Q: The target is an adhesin from Psychrobacter.

Target sequence: MKSKVIAKAGLVGVIMSLSLTAQALPTSQVVFAKGSYCGSYTGDLSKGRVFKVSLGANQELVINTDGHVQSVKDSKGRRLADHGDSDYRYYTHSKGEHRITMVGSGFSSAEFCAY

Starting minibinder: MSELEILQQQLDAVLDQRSNNKMALHEAQKSGASEEEIQRLKRIIKELKEQAREIEEEYERVEAEENQ

Backbone model:
């Protein structure tokens, strides 16, 4: 009897949750500047975008942006907690590809720093 | 569902709430909302950070027990 729920609240779009999964977000690879711990992006975030970055374990990922970081998932698919107040800060626990989902109101900038 | 899976779902829910409130705070600041509303959102965001930390600690404790 799970189907459940559903319904009600999540209705918008058939499915609030389903409509989100029905649209693949564009992706970008974070490219670190030569000799830097940071890479940057400037572009349209109004439809959302996923950023991929390869990180090691026990690193700090700091994101400064005029957009919003919705989530960061580690290489094992686990969502990392945001420890930032005015910025976005994550601590990694596994080596590998991390996925950062961001949204914004239009053209936005983001700086991704891995320490 | 395992205990770790339950804890992960609880953590994800809290992280979603915190993310939504951080987005709401950003919008409120841009629209010139009252200082009272700004502080209310900041308080909620802080409380959710603490809730997330507590769930993370329990997750780590359970994970360590499984790996004794």
């Amino acid at each position: 009897m799970k189907s459940k729920v559903i319904a009600k609240a999540g209705l918008v779009g058939v499915i609030m949750s389903l409509s989100l999964t029905a649209q693949a977000l564009p992706t970008s690879q974070v490219v670190f500047a030569k000799g830097s711990y940071c890479g940057s992006y400037t572009g349209d975030l109004s439809k959302g975008r996923v950023f991929k970055v390869s990180l090691g374990a026990n690193q700090e990922l700091v994101i400064n942006t005029d957009g919003h970081v919705q989530s960061v998932k580690d290489s094992k698919g686990r969502r990392l907690a945001d420890h930032g107040d005015s910025d976005y800060r994550y601590y990694t626990h596994s080596k590998g590809e991390h996925r950062i989902t961001m949204v914004g109101s239009g053209f936005s900038s983001a700086e991704f720093c891995a320490y | 569902m395992s205990e770790l899976e339950i804890l992960q779902q609880q953590l994800d829910a809290v992280l979603d709430q915190r993310s939504n409130n951080k987005m709401a705070l950003h919008e409120a600041q841009k629209s010139g909302a009252s200082e009272e509303e700004i502080q209310r959102l900041k308080r909620i965001i802080k409380e959710l950070k603490e809730q997330a930390r507590e769930i993370e600690e329990e997750y780590e404790r359970v994970e360590a027990e499984e790996n004794q």

A: All structures and effects on binding described here are computed predictions, not measurements.

Q: What does Q8->K/E56->K, one swap in each binder helix, do to this parent sequence?

A: Predicted binding is far weaker. In the parent sequence, Q8 hydrogen-bonds to target R78, and E56 lies at the edge of target A81 and H83. The mutant cannot be placed reliably on the target, so its contacts are unknown. Extra positive charge near the target's arginines may be unwelcome, but this pair cannot show which swap is responsible. Neither is kept.

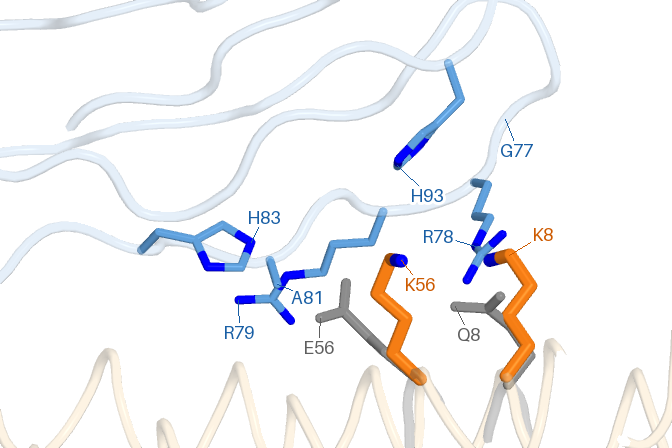
Q8->K/E56->K is overlaid on the earlier pose near target R78, R79, A81 and H83, with old side chains gray, new ones orange and target residues blue. Here and below, any dashes link polar atoms that lie close in one sampled model; the description keeps to bonds found in a majority of the models.

Q: How about L15->S in the first helix with E56->L in the second?

A: L15->S/E56->L ranks far worse and is dropped. Binder L15 rests against target R79 and A81, whereas serine reaches only R79. The new L56 finds no lasting partner, and the backbone of binder S19 loses its hydrogen bond to target H68. Both helices give up contacts, so either swap could contribute.

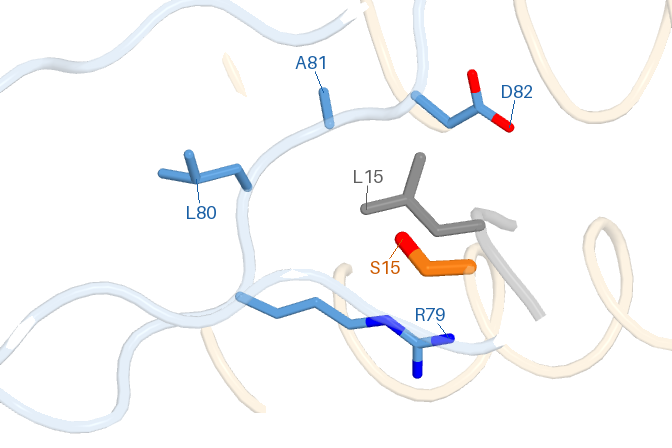
L15->S is shown beside target R79, L80, A81 and D82.

Q: What happens with Q8->D, in the first helix?

A: Predicted binding is essentially unchanged. Aspartate only grazes target R78, losing the glutamine's hydrogen bond. Meanwhile, binder D12 gains a salt bridge and a backbone hydrogen bond to target R79, and binder H26 meets target Y88. These gains may offset the loss. The parent sequence keeps Q8.

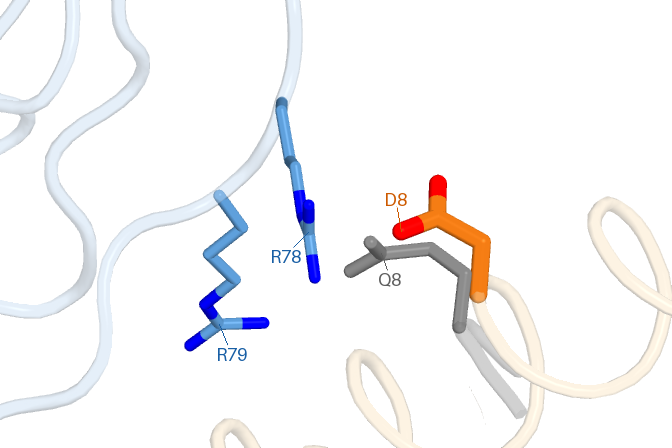
Q8->D appears with target R78 and R79.

Q: And L15->G, which removes that first-helix side chain altogether?

A: It is predicted to boost binding, and the mutant becomes the parent sequence. Leucine's contacts with target R79 and A81 give way to a hydrogen bond from the glycine backbone to R79. Binder E56 now hydrogen-bonds to target H83 and the backbone of A81, and binder S19 settles against target Q70, although binder K22 loses its bond to the target's G84 backbone. Glycine usually costs a helix some stability, but here the missing bulk may let both helices fit the target more closely.

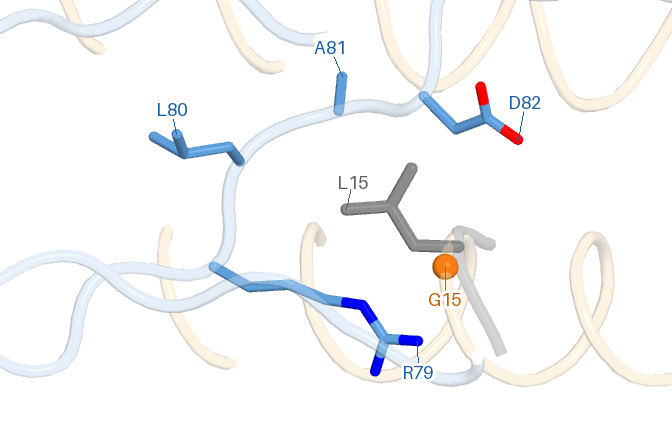
L15->G is shown facing target R79, L80, A81 and D82.

Q: What does D12->P do, a turn earlier in the same helix?

A: The mutant ranks far worse and is set aside. Binder D12 has only marginal contact with target K73 and R79, and with proline no dependable arrangement of the complex emerges. Proline lacks the backbone amide hydrogen a helix needs, so a distorted helix is a likelier cause than the loss of those contacts.

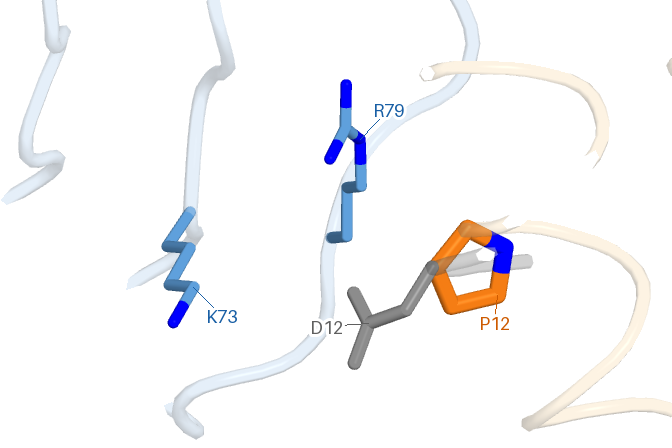
D12->P appears near target K73 and R79.

Q: How does M23->L/E60->L fare, with a new leucine in each helix?

A: Predicted binding is stronger, and both swaps enter the parent sequence. Binder L23 lies against target H68, as methionine does. At position 60, leucine gives up glutamate's salt bridge to target R78 and hydrogen bond to target H93, but still leans on H93. The binder shifts: its E63 pairs with R78 and its R53 meets target H83, while its S19 no longer nestles against target Q70. Leucine can suit the flat face of a histidine ring, though neither swap can be credited alone.

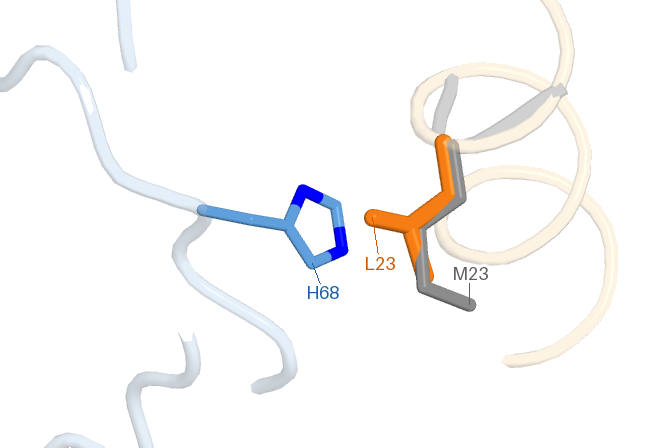
M23->L is shown at target H68, with the old binder overlaid on the new pose.

Q: What about G15->E, putting a charged side chain on the first helix?

A: This swap is predicted to diminish binding, so G15 stays. Glutamate touches target R79 and A81 and hydrogen-bonds to the D82 backbone, and binder R18 gains a salt bridge to target D85. However, the glycine's backbone bond to R79 disappears and the binder moves. A close backbone approach seems to matter more here than added side-chain contacts.

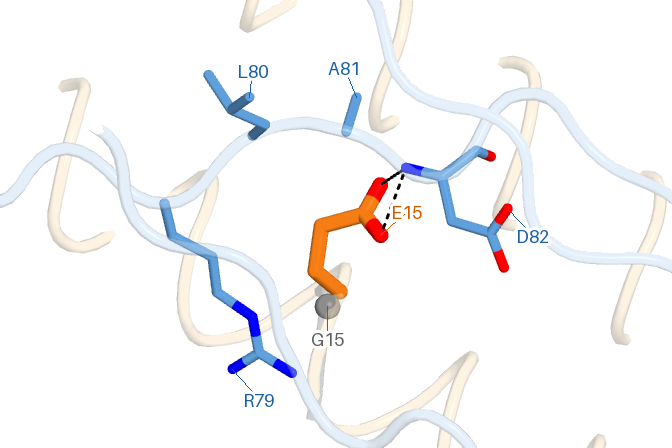
G15->E is drawn with target R79, L80, A81 and D82.

Q: And E56->L by itself, in the second helix?

A: Predicted binding is much weaker, and the swap is rejected. In the parent sequence, E56 sits against target A81 and hydrogen-bonds to its backbone and to target H83. A leucine side chain can form neither bond, and the mutant has no trustworthy placement. This suggests that E56 is a polar anchor, and that replacing it may also have hurt the earlier paired swaps, although its contacts in the starting design are faint.

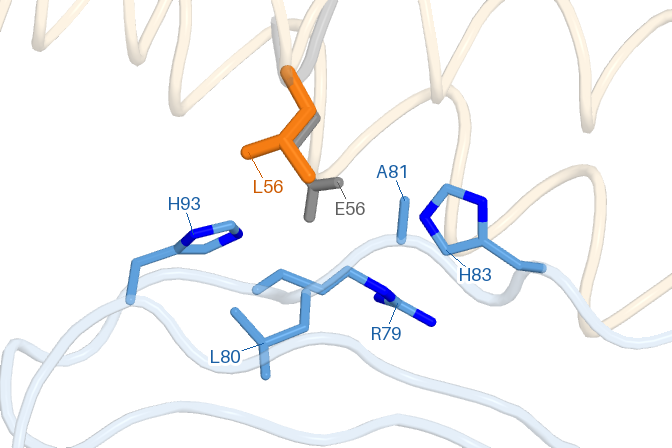
E56->L is shown among target R79, L80, A81, H83 and H93.

Q: What comes of A13->Y, in the first helix?

A: It ranks about the same, and A13 is retained. Neither alanine nor tyrosine holds a consistent contact with the target. The binder shifts and its S19 again fits against target Q70, but the large ring apparently has nothing to engage.

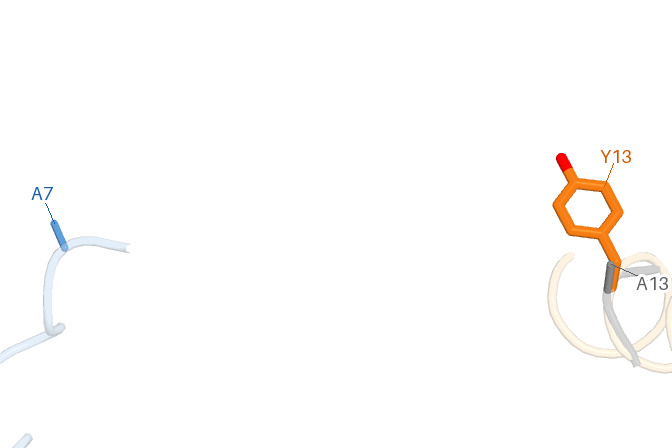
A13->Y appears with target A7.

Q: What if E63->K reverses a charge near the end of the second helix?

A: The mutant ranks far worse, so E63 stays. The glutamate forms salt bridges with target K76 and R78, while lysine has no stable partner and is probably repelled by that positive patch. As the binder moves, its R53 leaves target H83 and its E56 loses hold of target A81. New contacts from binder R18 to target D85 and binder S19 to target Q70 do not make up the difference.

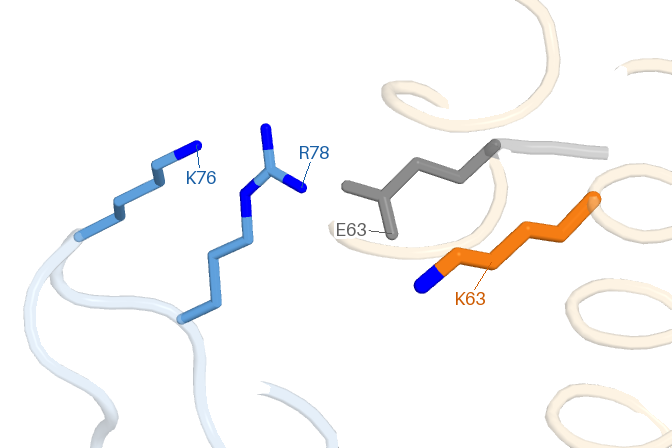
E63->K is shown opposite target K76 and R78.

Q: How does R53->I, also in the second helix, compare?

A: It ranks better and joins the parent sequence. Both arginine and isoleucine lie against target H83, and although the binder shifts, the contacts do not explain the gain. A compact nonpolar side chain may fit the ring well in this setting, but that is conjecture.

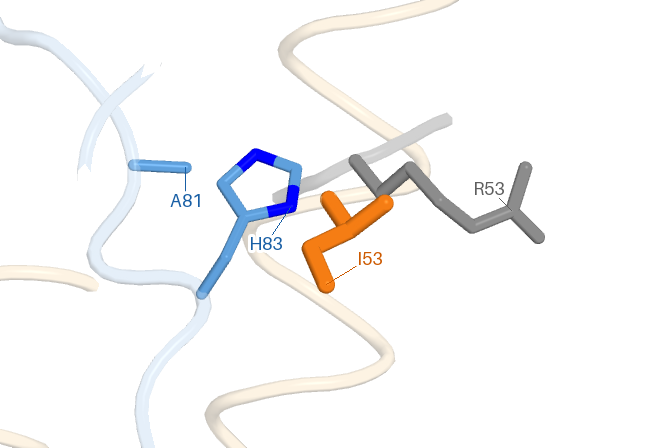
R53->I is drawn beside target A81 and H83.

Q: And I6->A, near the start of the first helix?

A: Predicted binding holds level. Binder I6 only brushes target A7, and alanine makes no persistent contact, so the position appears to contribute little to the interface. The swap is not carried forward.

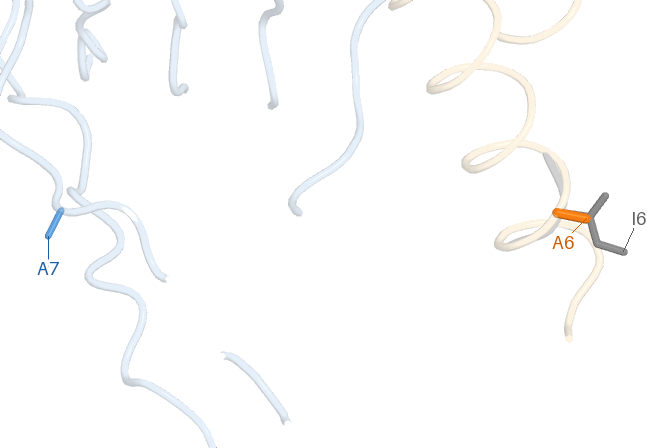
I6->A is shown with target A7.

Q: What does R18->H do in the middle of the first helix?

A: It is predicted to boost binding, making this mutant the parent sequence. Arginine forms a salt bridge with target D82 and a hydrogen bond to the G84 backbone, whereas histidine simply rests against D82. New hydrogen bonds appear elsewhere: binder S19 to the target's V69 backbone, binder N20 to target Q70, and binder K49 to the target's G84 backbone. Binder K22 loses touch with target Y88. The shorter side chain may give its neighbours room to settle, outweighing the lost charge pair.

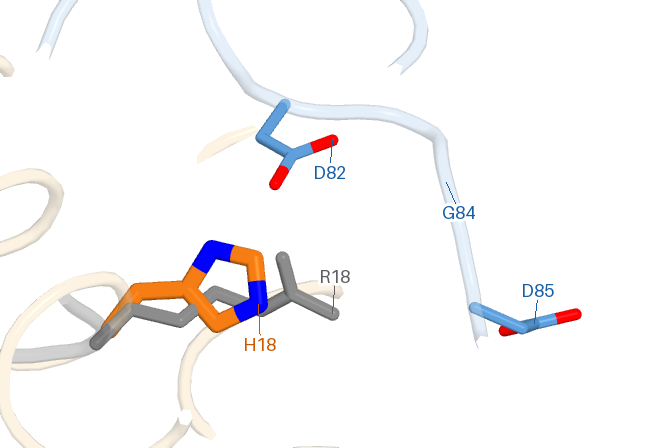
R18->H appears next to target D82, G84 and D85.

Q: What about N20->L/I53->R, which alters the first helix and returns arginine to the second?

A: There is no clear change in ranking, and neither swap is adopted. Binder L20 loses asparagine's hydrogen bond to target Q70 and finds no replacement, while R53 contacts target H83 just as I53 does. The N20 bond thus looks dispensable, and isoleucine's earlier advantage may depend on context, unless the two swaps offset each other.

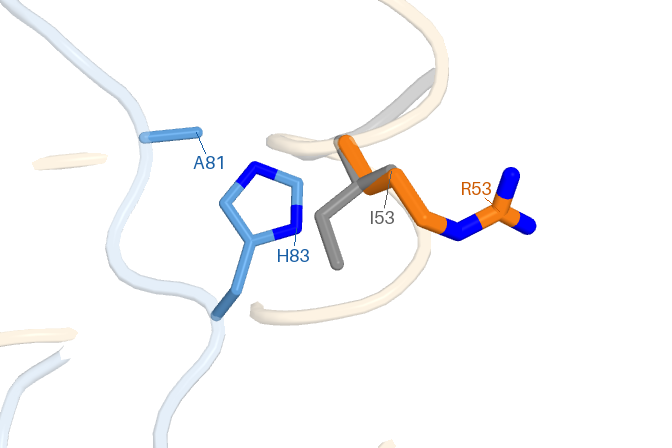
I53->R is shown beside target A81 and H83.

Q: How does the first-helix swap Q8->K behave alone?

A: Predicted binding stays about the same, and Q8 remains. Here glutamine lies along target R78 and hydrogen-bonds to the R79 backbone. Lysine only skims target G77 and R78, and binder K49 loses its bond to the target's G84 backbone. This tolerance points toward E56->K as the damaging swap in the first mutant, though the parent sequence has changed since then.

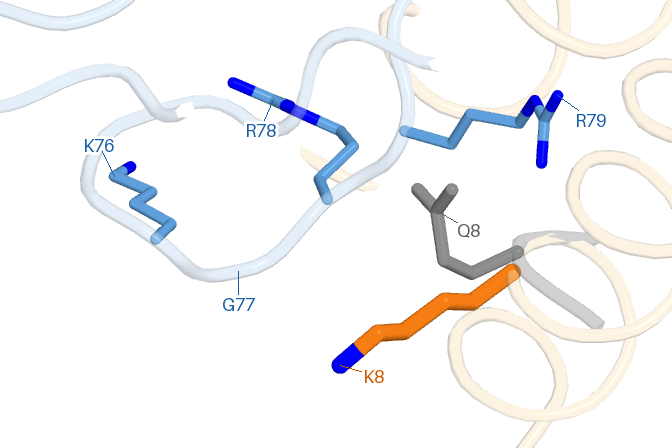
Q8->K is drawn near target K76, G77, R78 and R79.

Q: And K22->H, further along that helix?

A: That mutant ranks worse and is discarded. Binder K22 forms a salt bridge with target D82 and hydrogen-bonds to the backbones of D85 and D87. Histidine instead lies against target H68, and binder S19 loses its backbone bond to H68 along with its bonds to the target's V69 and Q70 backbones. Lysine's reach and positive charge seem to suit this acidic loop better than a short, mostly neutral ring.

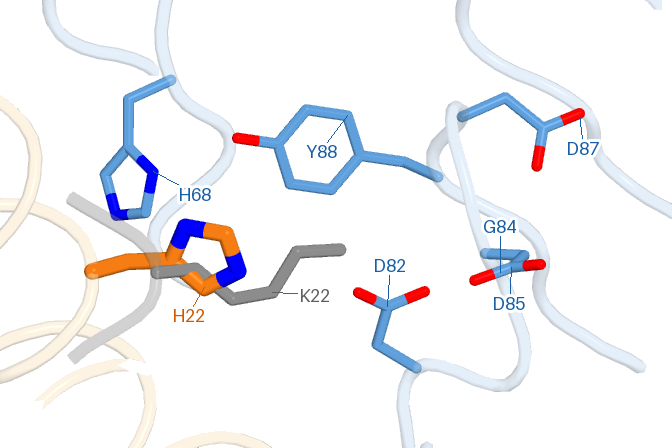
K22->H is shown among target H68, D82, D85, D87 and Y88.

Q: What is the effect of K49->R, in the second helix?

A: The ranking hardly moves, so the parent sequence keeps K49. Arginine preserves the salt bridge with target D85 and the contact with H83, but lacks lysine's hydrogen bonds to the H83 and G84 backbones. Binder K22 also loses its bond to the target's D85 backbone. A long, positive side chain may be the main requirement here.

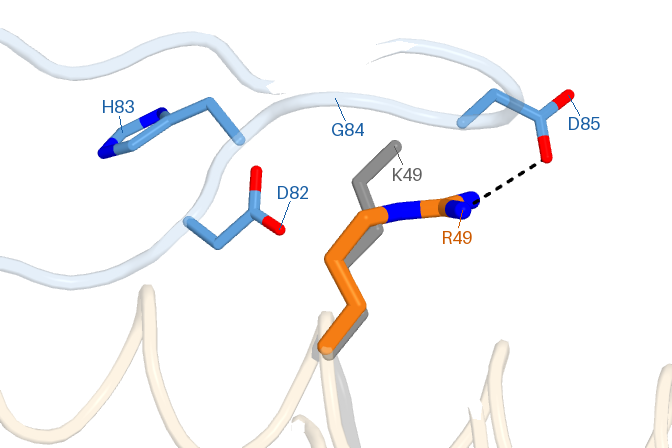
K49->R appears with target D82, H83, G84 and D85.

Q: And L60->V, in the same helix?

A: Predicted binding is comparable, and L60 stays. Both side chains sit against target H93, suggesting that the smaller nonpolar group covers the ring adequately.

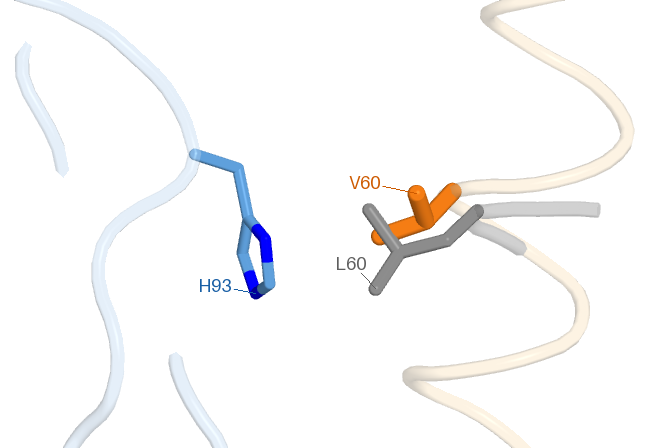
L60->V is shown against target H93.

Q: Which design ranks best overall?

A: The one carrying L15->G/R18->H/M23->L/R53->I/E60->L. It ranks far better than the starting design, and its interface is predicted with confidence.

Final sequence: MSELEILQQQLDAVGDQHSNNKLALHEAQKSGASEEEIQRLKRIIKELKEQAIEIEEEYLRVEAEENQ

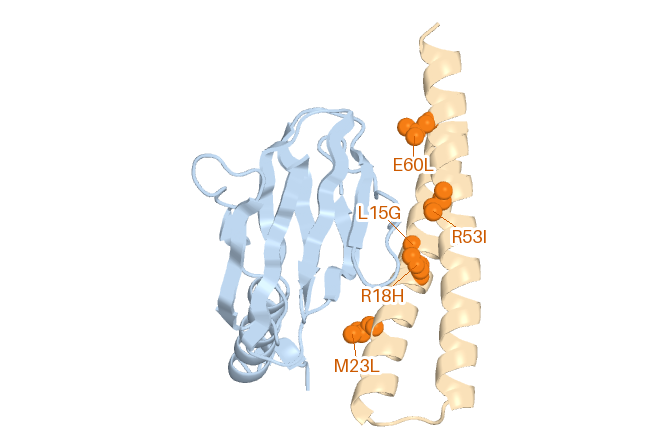
The whole final complex has the target in pale blue and the binder in pale orange, with side chains that differ from the start as orange spheres.

Q: What does this target want from a binder?

A: The predictions favor two helices that match the charges along the target's loop residues from K76 to D87. Binder E63 pairs with target K76 and R78, and binder D16 with target R79. On the acidic side, binder K22 meets target D82, and lysine or arginine at binder position 49 meets target D85. Between them, binder E56 hydrogen-bonds to target A81 and H83.

They also favor a close fit, with glycine at binder position 15, histidine over arginine at 18, and S19 bonding to the target strand from H68 to Q70. Nonpolar side chains at binder positions 23, 53 and 60 suit target H68, H83 and H93 respectively, though their individual contributions are less certain. Binder positions 6, 8 and 13 tolerate the single swaps tried.

The changes to avoid in the binder, as modelled, are proline at 12, a large side chain at 15, histidine at 22, loss of glutamate at 56 and a positive charge at 63.